Mutating a minibinder against UPF0254 protein Mhun_0230

The target, Mhun_0230 from Methanospirillum hungatei: MVIRVALAECFTHGLISREIHAFSMGYPLTYHWSTDPEDFPISVIAGLFIPTLSGIRTILHFEPLPPAEVINDIKIYNQDQDLLMAFLMAQAVKNLTCADIGIGTCAGVGKGGIALVYEKGSEVITSEHYADLRFSSACEIMSRQKSGVVMCLRHFESILNTKFKNCQKIIPSN

The starting binder: SNFLSTMSTEQLKELLESMKKALEKYGKRDKGSPEYKIYKETMETFIKKIKKQLKKQEEEEEQ

The two are predicted to dock like this:
Amino acid sequence: MVIRVALAECFTHGLISREIHAFSMGYPLTYHWSTDPEDFPISVIAGLFIPTLSGIRTILHFEPLPPAEVINDIKIYNQDQDLLMAFLMAQAVKNLTCADIGIGTCAGVGKGGIALVYEKGSEVITSEHYADLRFSSACEIMSRQKSGVVMCLRHFESILNTKFKNCQKIIPSN
Amino acid sequence: SNFLSTMSTEQLKELLESMKKALEKYGKRDKGSPEYKIYKETMETFIKKIKKQLKKQEEEEEQ
């Protein structure tokens, strides 16, 4: 049984999508997986990088929360808005693609929001690094991005092992 | 999964206001689409959860 994954990424720039796809193909990139791709057959249906309000409306077909601030056409959400936005993006991409797992990311001011949505549940988490998209250095913003990718992938592995582990291989018999 | 319980009363009120505005705006644009129907159900579910959490926190603060 193939696990279908779809992603709508903002602050993680499509990096989660690339890491999961490469893992599923047997050539993992930079993230150190503790799981074996042969135990969890995965198909990345779509890995979307959607950084704008317009992109959310036109591609994900939902109305984003009004941002607290807009700077150079980039939406700026606070921590609480980022968490809900990540969930809404994850749910939208999952429903539009009929995926088993939807992943969404969004970050303005704070640690960002990361959501993983599946049939019987969801997880909504943050990165471990604070940044302010308006004022932080590129180094701080990239540190938050890298943290968000790692945190998302760690929780993704946990979901595979706890919610999808019983995808039995067919064992030939005599 | 229950990220709302980590928010202050002020944060919950601001989030609630933001969600009501988004829901109203989408309803004016395209309330007949399948995407809007799913969105509306999700938003109304979260609005109920936020209101319940607010009531719980306000009752605790009055003690």
């Amino acid at each position: 049984m193939v696990i279908r994954v779809a992603l709508a990424e903002c602050f993680t720039h499509g990096l989660i999508s690339r890491e999961i796809h490469a893992f599923s193909m047997g050539y993992p990139l930079t993230y150190h997986w503790s799981t074996d791709p042969e135990d969890f057959p995965i198909s990345v249906i779509a890995g979307l990088f959607i950084p704008t309000l317009s992109g959310i409306r036109t591609i994900l077909h939902f109305e984003p929360l009004p941002p607290a601030e807009v700077i150079n056409d980039i939406k700026i959400y606070n921590q609480d808005q980022d968490l809900l936005m990540a969930f809404l993006m994850a749910q939208a991409v999952k429903n539009l693609t009929c995926a088993d797992i939807g992943i969404g990311t969004c970050a303005g001011v704070g640690k960002g929001g990361i959501a993983l949505v599946y049939e019987k549940g969801s997880e909504v988490i943050t990165s471990e690094h604070y940044a302010d998209l308006r004022f932080s250095s590129a180094c701080e913003i990239m540190s938050r991005q890298k943290s968000g990718v790692v945190m998302c992938l760690r929780h993704f592995e946990s979901i595979l092992n706890t919610k999808f582990k019983n995808c039995q291989k067919i064992i030939p018999s005599n | 999964s229950n990220f709302l319980s980590t928010m202050s009363t002020e944060q919950l009120k601001e989030l609630l206001e933001s969600m009501k505005k988004a829901l109203e705006k989408y309803g004016k644009r395209d309330k007949g689409s399948p995407e809007y129907k799913i969105y509306k159900e999700t938003m109304e579910t979260f609005i109920k959860k936020i209101k319940k959490q607010l009531k719980k926190q306000e009752e605790e603060e009055e003690q």

However plausible they look, all structures and binding effects here are computed, not measured.

Does S1Y/A22G/K25A/I38F improve binding over the starting binder, our first reference?

Prediction: No, it makes binding far worse, and no reliable pose emerges. In the reference, binder A22 rests on target L65 and binder K25 forms a salt bridge with target E63, while binder S1 and I38 make little contact. Losing the bridge and putting flexible glycine in a helix could both hurt, but the mutations cannot be judged separately.

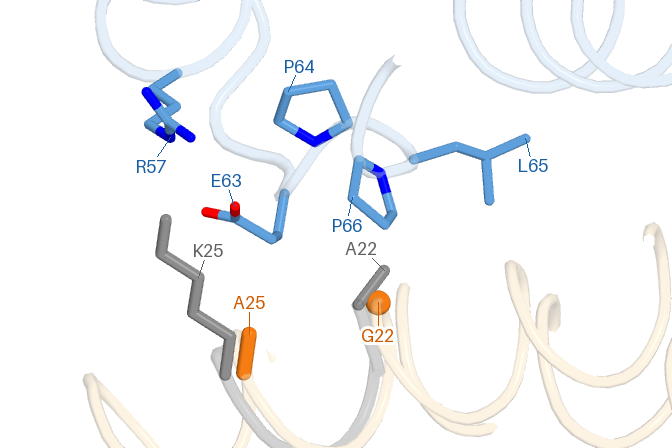
A22G/K25A overlaid on the reference pose near target E63 and L65, with old side chains gray, new ones orange and target residues blue. Each close-up shows one of several predicted models, with close polar atoms joined by dashes; some don't hold up in repeat predictions, and the text doesn't count them.

Is L15I/S18N/M19D something I'd regret ordering?

Prediction: Probably; binding gets much worse, with no dependable pose. On the binder's second helix, L15 lies against target Q81 and L84, S18 against target P66, and M19 against target L65 and L84. A charged aspartate facing those leucines is a likely culprit, though it is not tested alone.

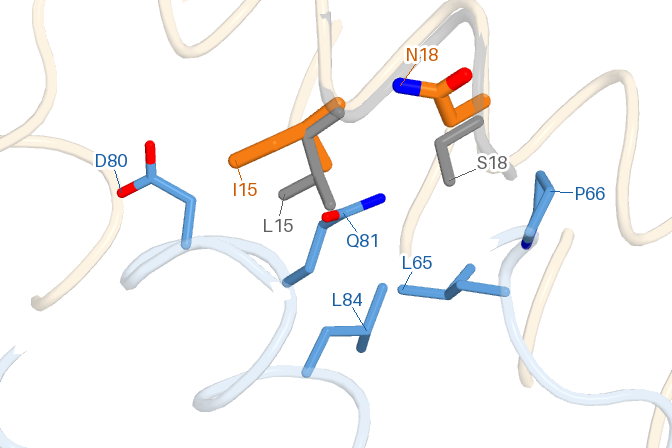
L15I/S18N overlaid on the reference pose near target P66, Q81 and L84.

Is L15I/M19W/A22I/Y39R expected to strengthen or weaken binding?

Prediction: It weakens it greatly, leaving the binder's placement uncertain. The first three mutations reshape the surface covering target L65 and L84. The last removes binder Y39's ring, which lies against target F62 and E63, and its hydrogen bond to that glutamate's backbone. Crowding and lost aromatic packing may both contribute.

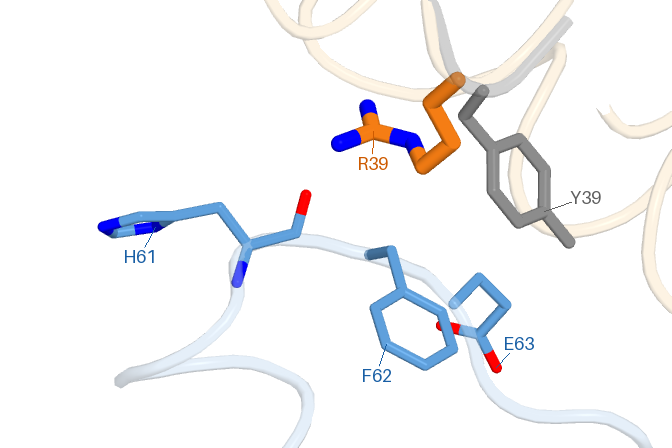
Y39R overlaid on the reference pose near target F62 and E63.

Does K25R improve binding to the target?

Prediction: No, it makes binding worse. Binder R25 still touches target E63, but the lysine's salt bridge is gone, as is its closeness to the like-charged target R57. The bridge seems to outweigh that repulsion, and keeping a positive charge is not enough to preserve it.

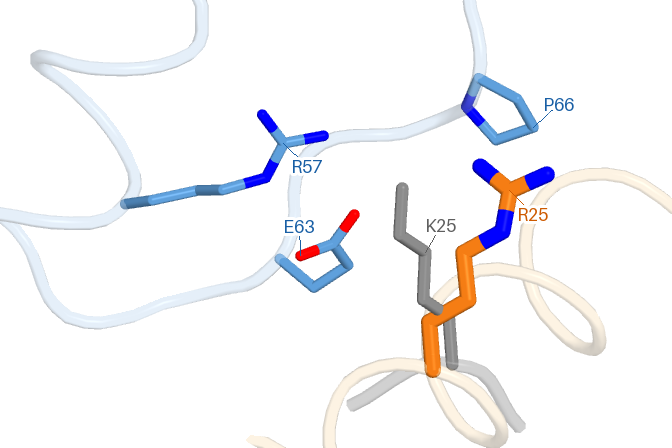
K25R beside target R57 and E63.

Would I regret ordering E35Y, binding-wise?

Prediction: Not really; binding is about the same. On the binder's third helix, E35 touches target H61, and tyrosine keeps that contact while also reaching target L96. The extra contact brings no clear gain, so the reference stays.

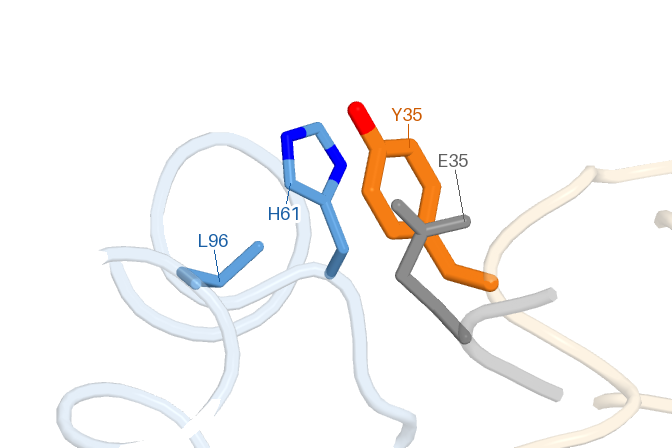
E35Y beside target H61 and L96.

Should M7Y/A22V/Y26G/F46I strengthen or weaken binding?

Prediction: It weakens it severely, and no credible pose is found. Two binder rings disappear: Y26, which covers target F62 and E63, and F46, which covers target L84 and F87. Larger residues also replace binder M7, by target D80, and binder A22, by target L65. The lost rings are plausible causes, but neither is isolated.

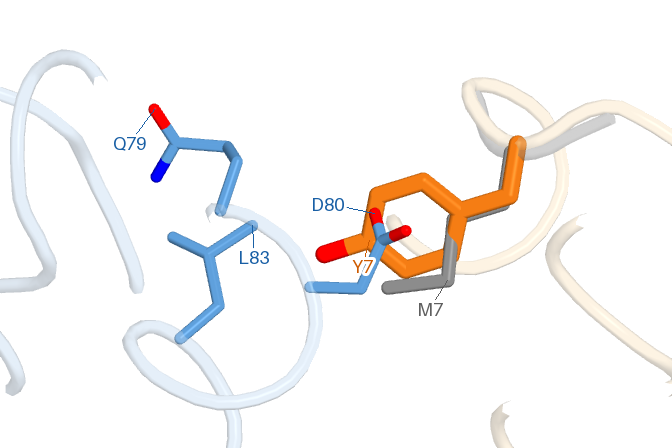
M7Y overlaid on the reference pose near target Q79, D80 and L83.

Does S18A/M19F/F46Y improve binding?

Prediction: No, binding is far worse and the pose is unreliable. Binder S18, beside target P66, loses its hydroxyl, while binder M19 and F46, which both touch target L84, gain a rigid ring and a hydroxyl respectively. This nonpolar patch may have little room for either, although the blame cannot be divided.

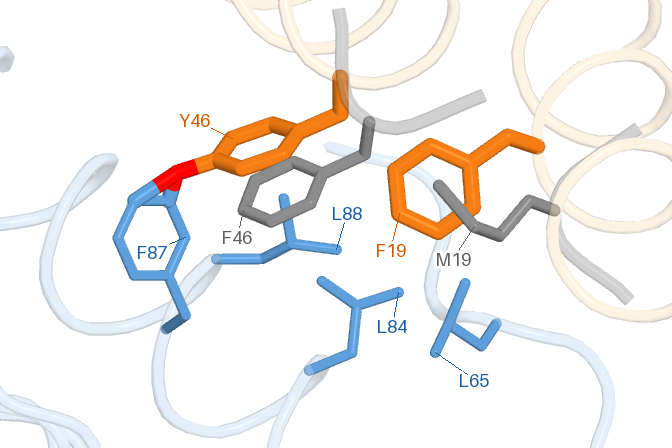
F46Y/M19F beside target L65, L84, F87 and L88.

Is E14D/Y26F/E35Y/I38M an order I'd regret?

Prediction: No, it improves binding, and this mutant becomes the reference. Binder F26 still covers target F62 and E63, without the tyrosine's hydrogen bond to the backbone of target H61. Binder M38 settles against target N95, which isoleucine only grazed, and binder Y35 touches target H61 and L96. Binder D14 gives up a faint contact with target N78. Since E35Y alone is neutral, the gain probably involves the other mutations or the combination.

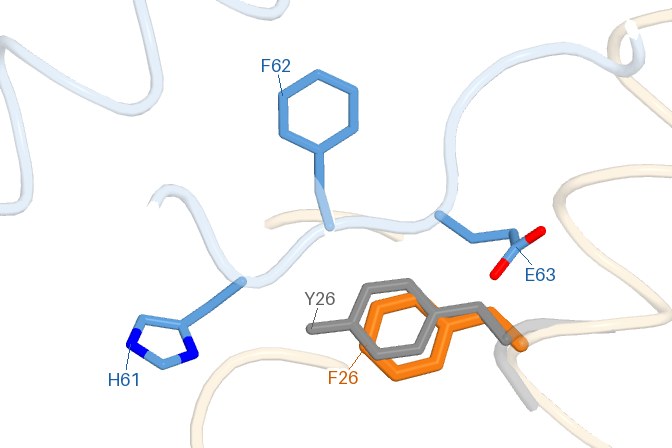
Y26F beside target H61, F62 and E63.

Is F3V/M7R/T42N predicted to strengthen or weaken binding?

Prediction: It weakens it sharply, with no trustworthy pose. In the first helix, binder F3 spans target L83, L84 and V124, a patch valine is probably too small to cover. The mutant also changes binder M7, next to target D80, and binder T42, which hydrogen-bonds to target Q91 in the starting complex. Any of these could contribute.

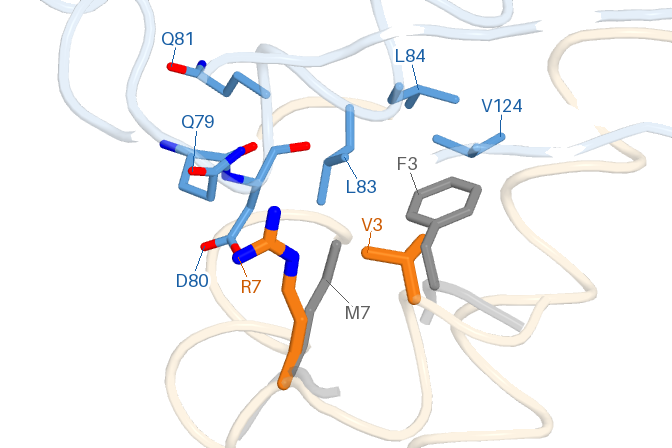
F3V/M7R overlaid on the reference pose near target D80, L83, L84 and V124.

Does S1Q/L15E/M38F improve binding to the target?

Prediction: No, it makes binding much worse, and the pose is in doubt. Binder S1 only brushes target S122, and binder M38 rests on target N95. L15E puts a negative charge against target L84 and near target D80, which looks costly, though the bulkier binder F38 may share responsibility.

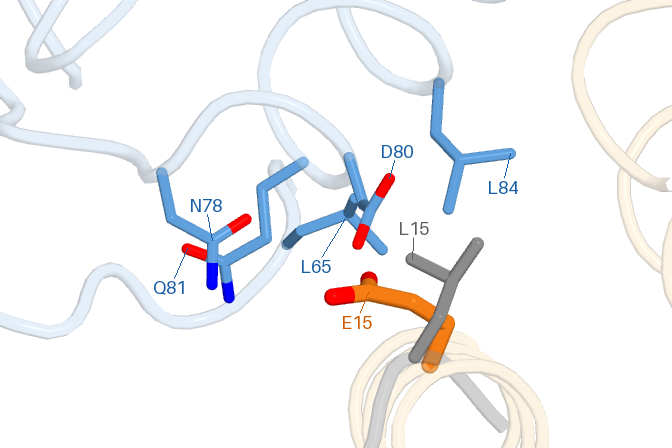
L15E beside target D80, Q81 and L84.

Is Y39E something I'd regret ordering?

Prediction: Probably; this one mutation makes binding far worse and leaves no convincing pose. Binder Y39 packs against target F62 and E63 and hydrogen-bonds to the latter's backbone. Glutamate removes the ring and brings like charges together. The earlier mutant containing Y39R also fares badly, consistent with a need for tyrosine's shape and hydroxyl.

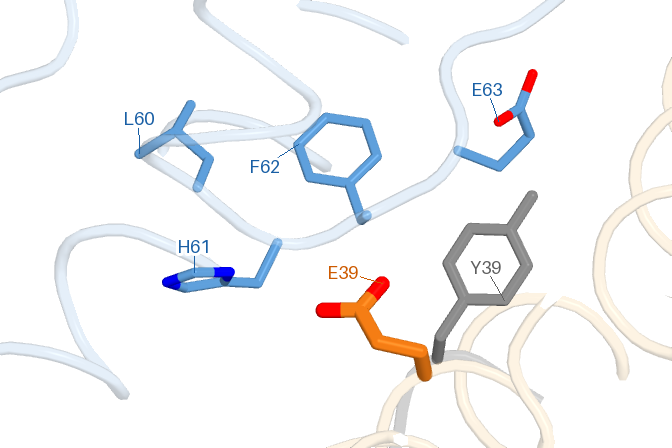
Y39E overlaid on the reference pose near target H61, F62 and E63.

Is F26N expected to strengthen or weaken binding?

Prediction: It weakens it greatly, and the binder has no well-defined placement. Small, polar asparagine probably cannot cover target F62 and E63 as binder F26 does. Tyrosine and phenylalanine both serve here, so the ring seems to matter more than hydrogen bonding.

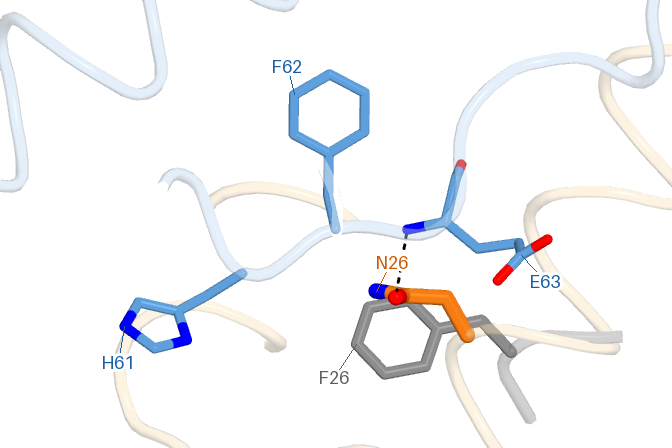
F26N beside target H61, F62 and E63.

Does M19I improve binding?

Prediction: Yes, by a large margin, and it becomes the reference. Binder M19 touches target L65 and L84, whereas I19 touches only L84, so the contacts do not explain the gain. A compact, less flexible nonpolar side chain may simply fit better, which agrees with the poor results for mutants carrying aspartate, tryptophan or phenylalanine here.

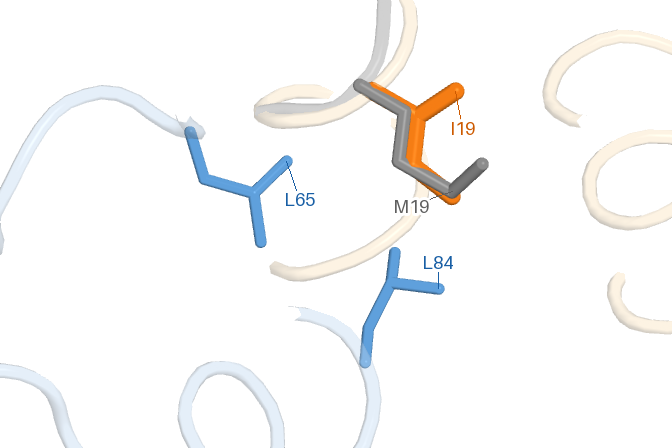
M19I beside target L65 and L84.

Would I regret ordering F3W/M7L/D14E?

Prediction: No, it improves binding and is carried forward as the reference. Binder W3 puts a larger ring on the same target L83, L84 and V124, and binder L7 keeps the contact with target D80. The restored binder E14 hydrogen-bonds to target N78, despite lying near the like-charged target D80. Elsewhere, binder S18 gains contact with target L65 and binder L15 loses contact with target Q81. The broader ring and the hydrogen bond may both help, but neither is tested alone.

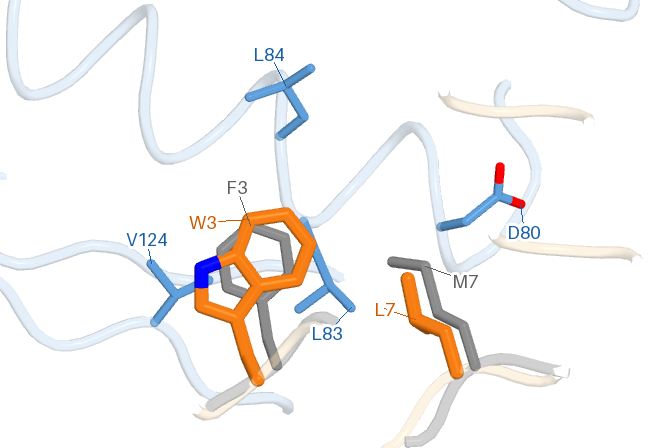
F3W/M7L beside target D80, L83, L84 and V124.

Should A22H strengthen or weaken binding?

Prediction: It weakens it severely, with no reliable pose. Binder A22 sits against target L65, where there is probably no space for a histidine ring. The earlier mutants with valine, isoleucine or glycine here also do badly, alongside other changes, so a small, helix-friendly residue seems best suited.

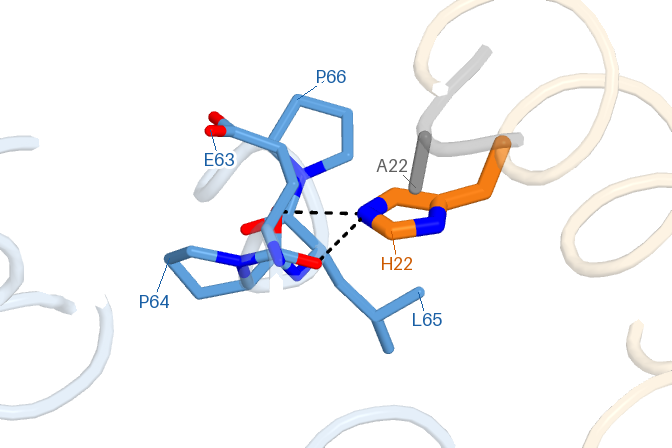
A22H beside target E63, P64, L65 and P66.

Does L7F/K21N/A22H/K25I improve binding to the target?

Prediction: No, binding is far worse and no dependable pose emerges. Isoleucine cannot make binder K25's salt bridge to target E63, and the mutant also alters binder L7 at target D80 and binder K21 at target P66. A22H alone already causes a large loss, so this says little about the other three.

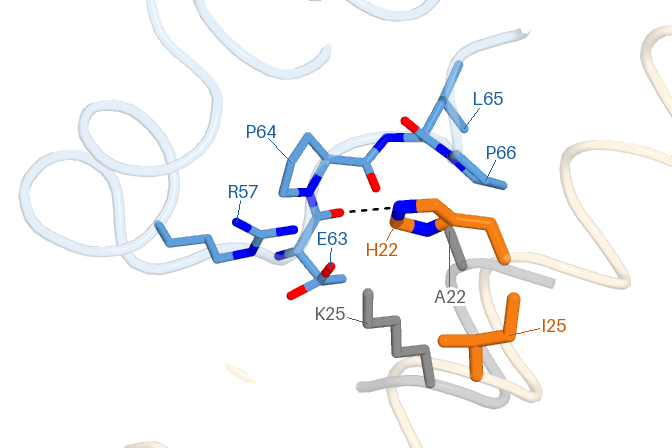
A22H/K25I beside target R57, E63, L65 and P66.

Is L15Y an order I'd regret?

Prediction: Probably; binding gets much worse and the pose is uncertain. Binder L15 nestles against target L84, where tyrosine may be too bulky. Together with the poor mutants containing isoleucine or glutamate here, this suggests that both leucine's shape and its nonpolar character matter.

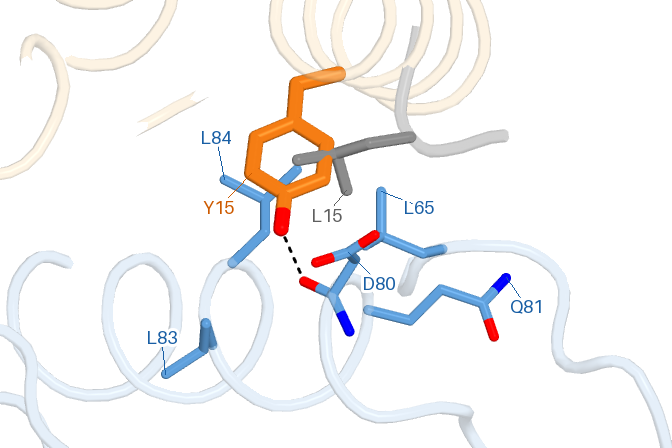
L15Y beside target D80, Q81 and L84.

Is R29K predicted to strengthen or weaken binding?

Prediction: Neither; binding stays about the same, and the reference is kept. Binder R29 forms a salt bridge with target E63 but lies near the positive target R57. Lysine loses the bridge and only skims that arginine, while binder T42 gains packing against target Q91. The lost attraction may be offset by less repulsion.

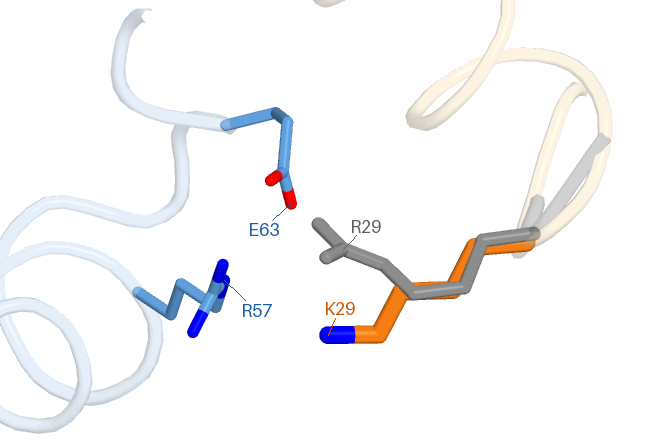
R29K beside target R57 and E63.

The best design overall is the reference made by F3W/M7L/D14E. It differs from the start by F3W/M7L/M19I/Y26F/E35Y/I38M, has a confidently modelled interface, and is predicted to bind far better.

Its sequence: SNWLSTLSTEQLKELLESIKKALEKFGKRDKGSPYYKMYKETMETFIKKIKKQLKKQEEEEEQ

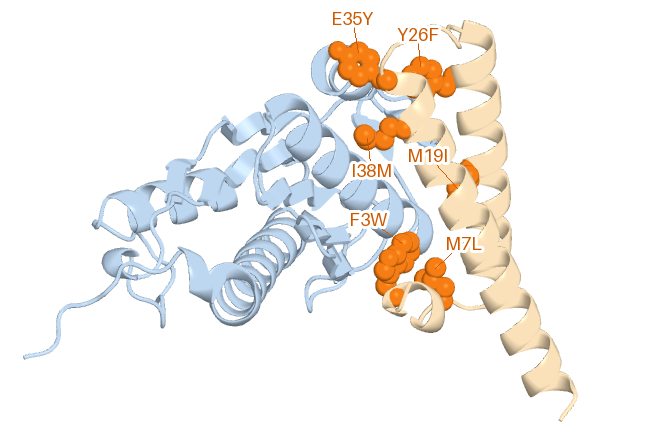
The whole final complex, with the target pale blue, the binder pale orange and side chains that differ from the start as orange spheres.

What does this target want from a binder?

The predictions favor closely fitted nonpolar side chains around target L84: leucine at binder position 15, isoleucine at 19 and a large ring at 3. Binder F46 and M43 extend this surface over target F87 and L88, though neither is tested alone. Along the target loop from H61 to P66, the predictions favor an aromatic ring at binder position 26, tyrosine at 39, alanine at 22 and lysine at 25 to pair with target E63. Binder positions 29 and 35 are more forgiving, and L7, E14 and M38 are supported only as parts of combinations.

They argue against extra bulk at binder positions 15 and 22, against replacing the rings at 26 and 39 with small or charged polar residues, and probably against placing charge on the target's leucine patch. Fit appears to count for more than added contact, since the largest predicted gain comes from a side chain that touches less of the target than the one it replaces.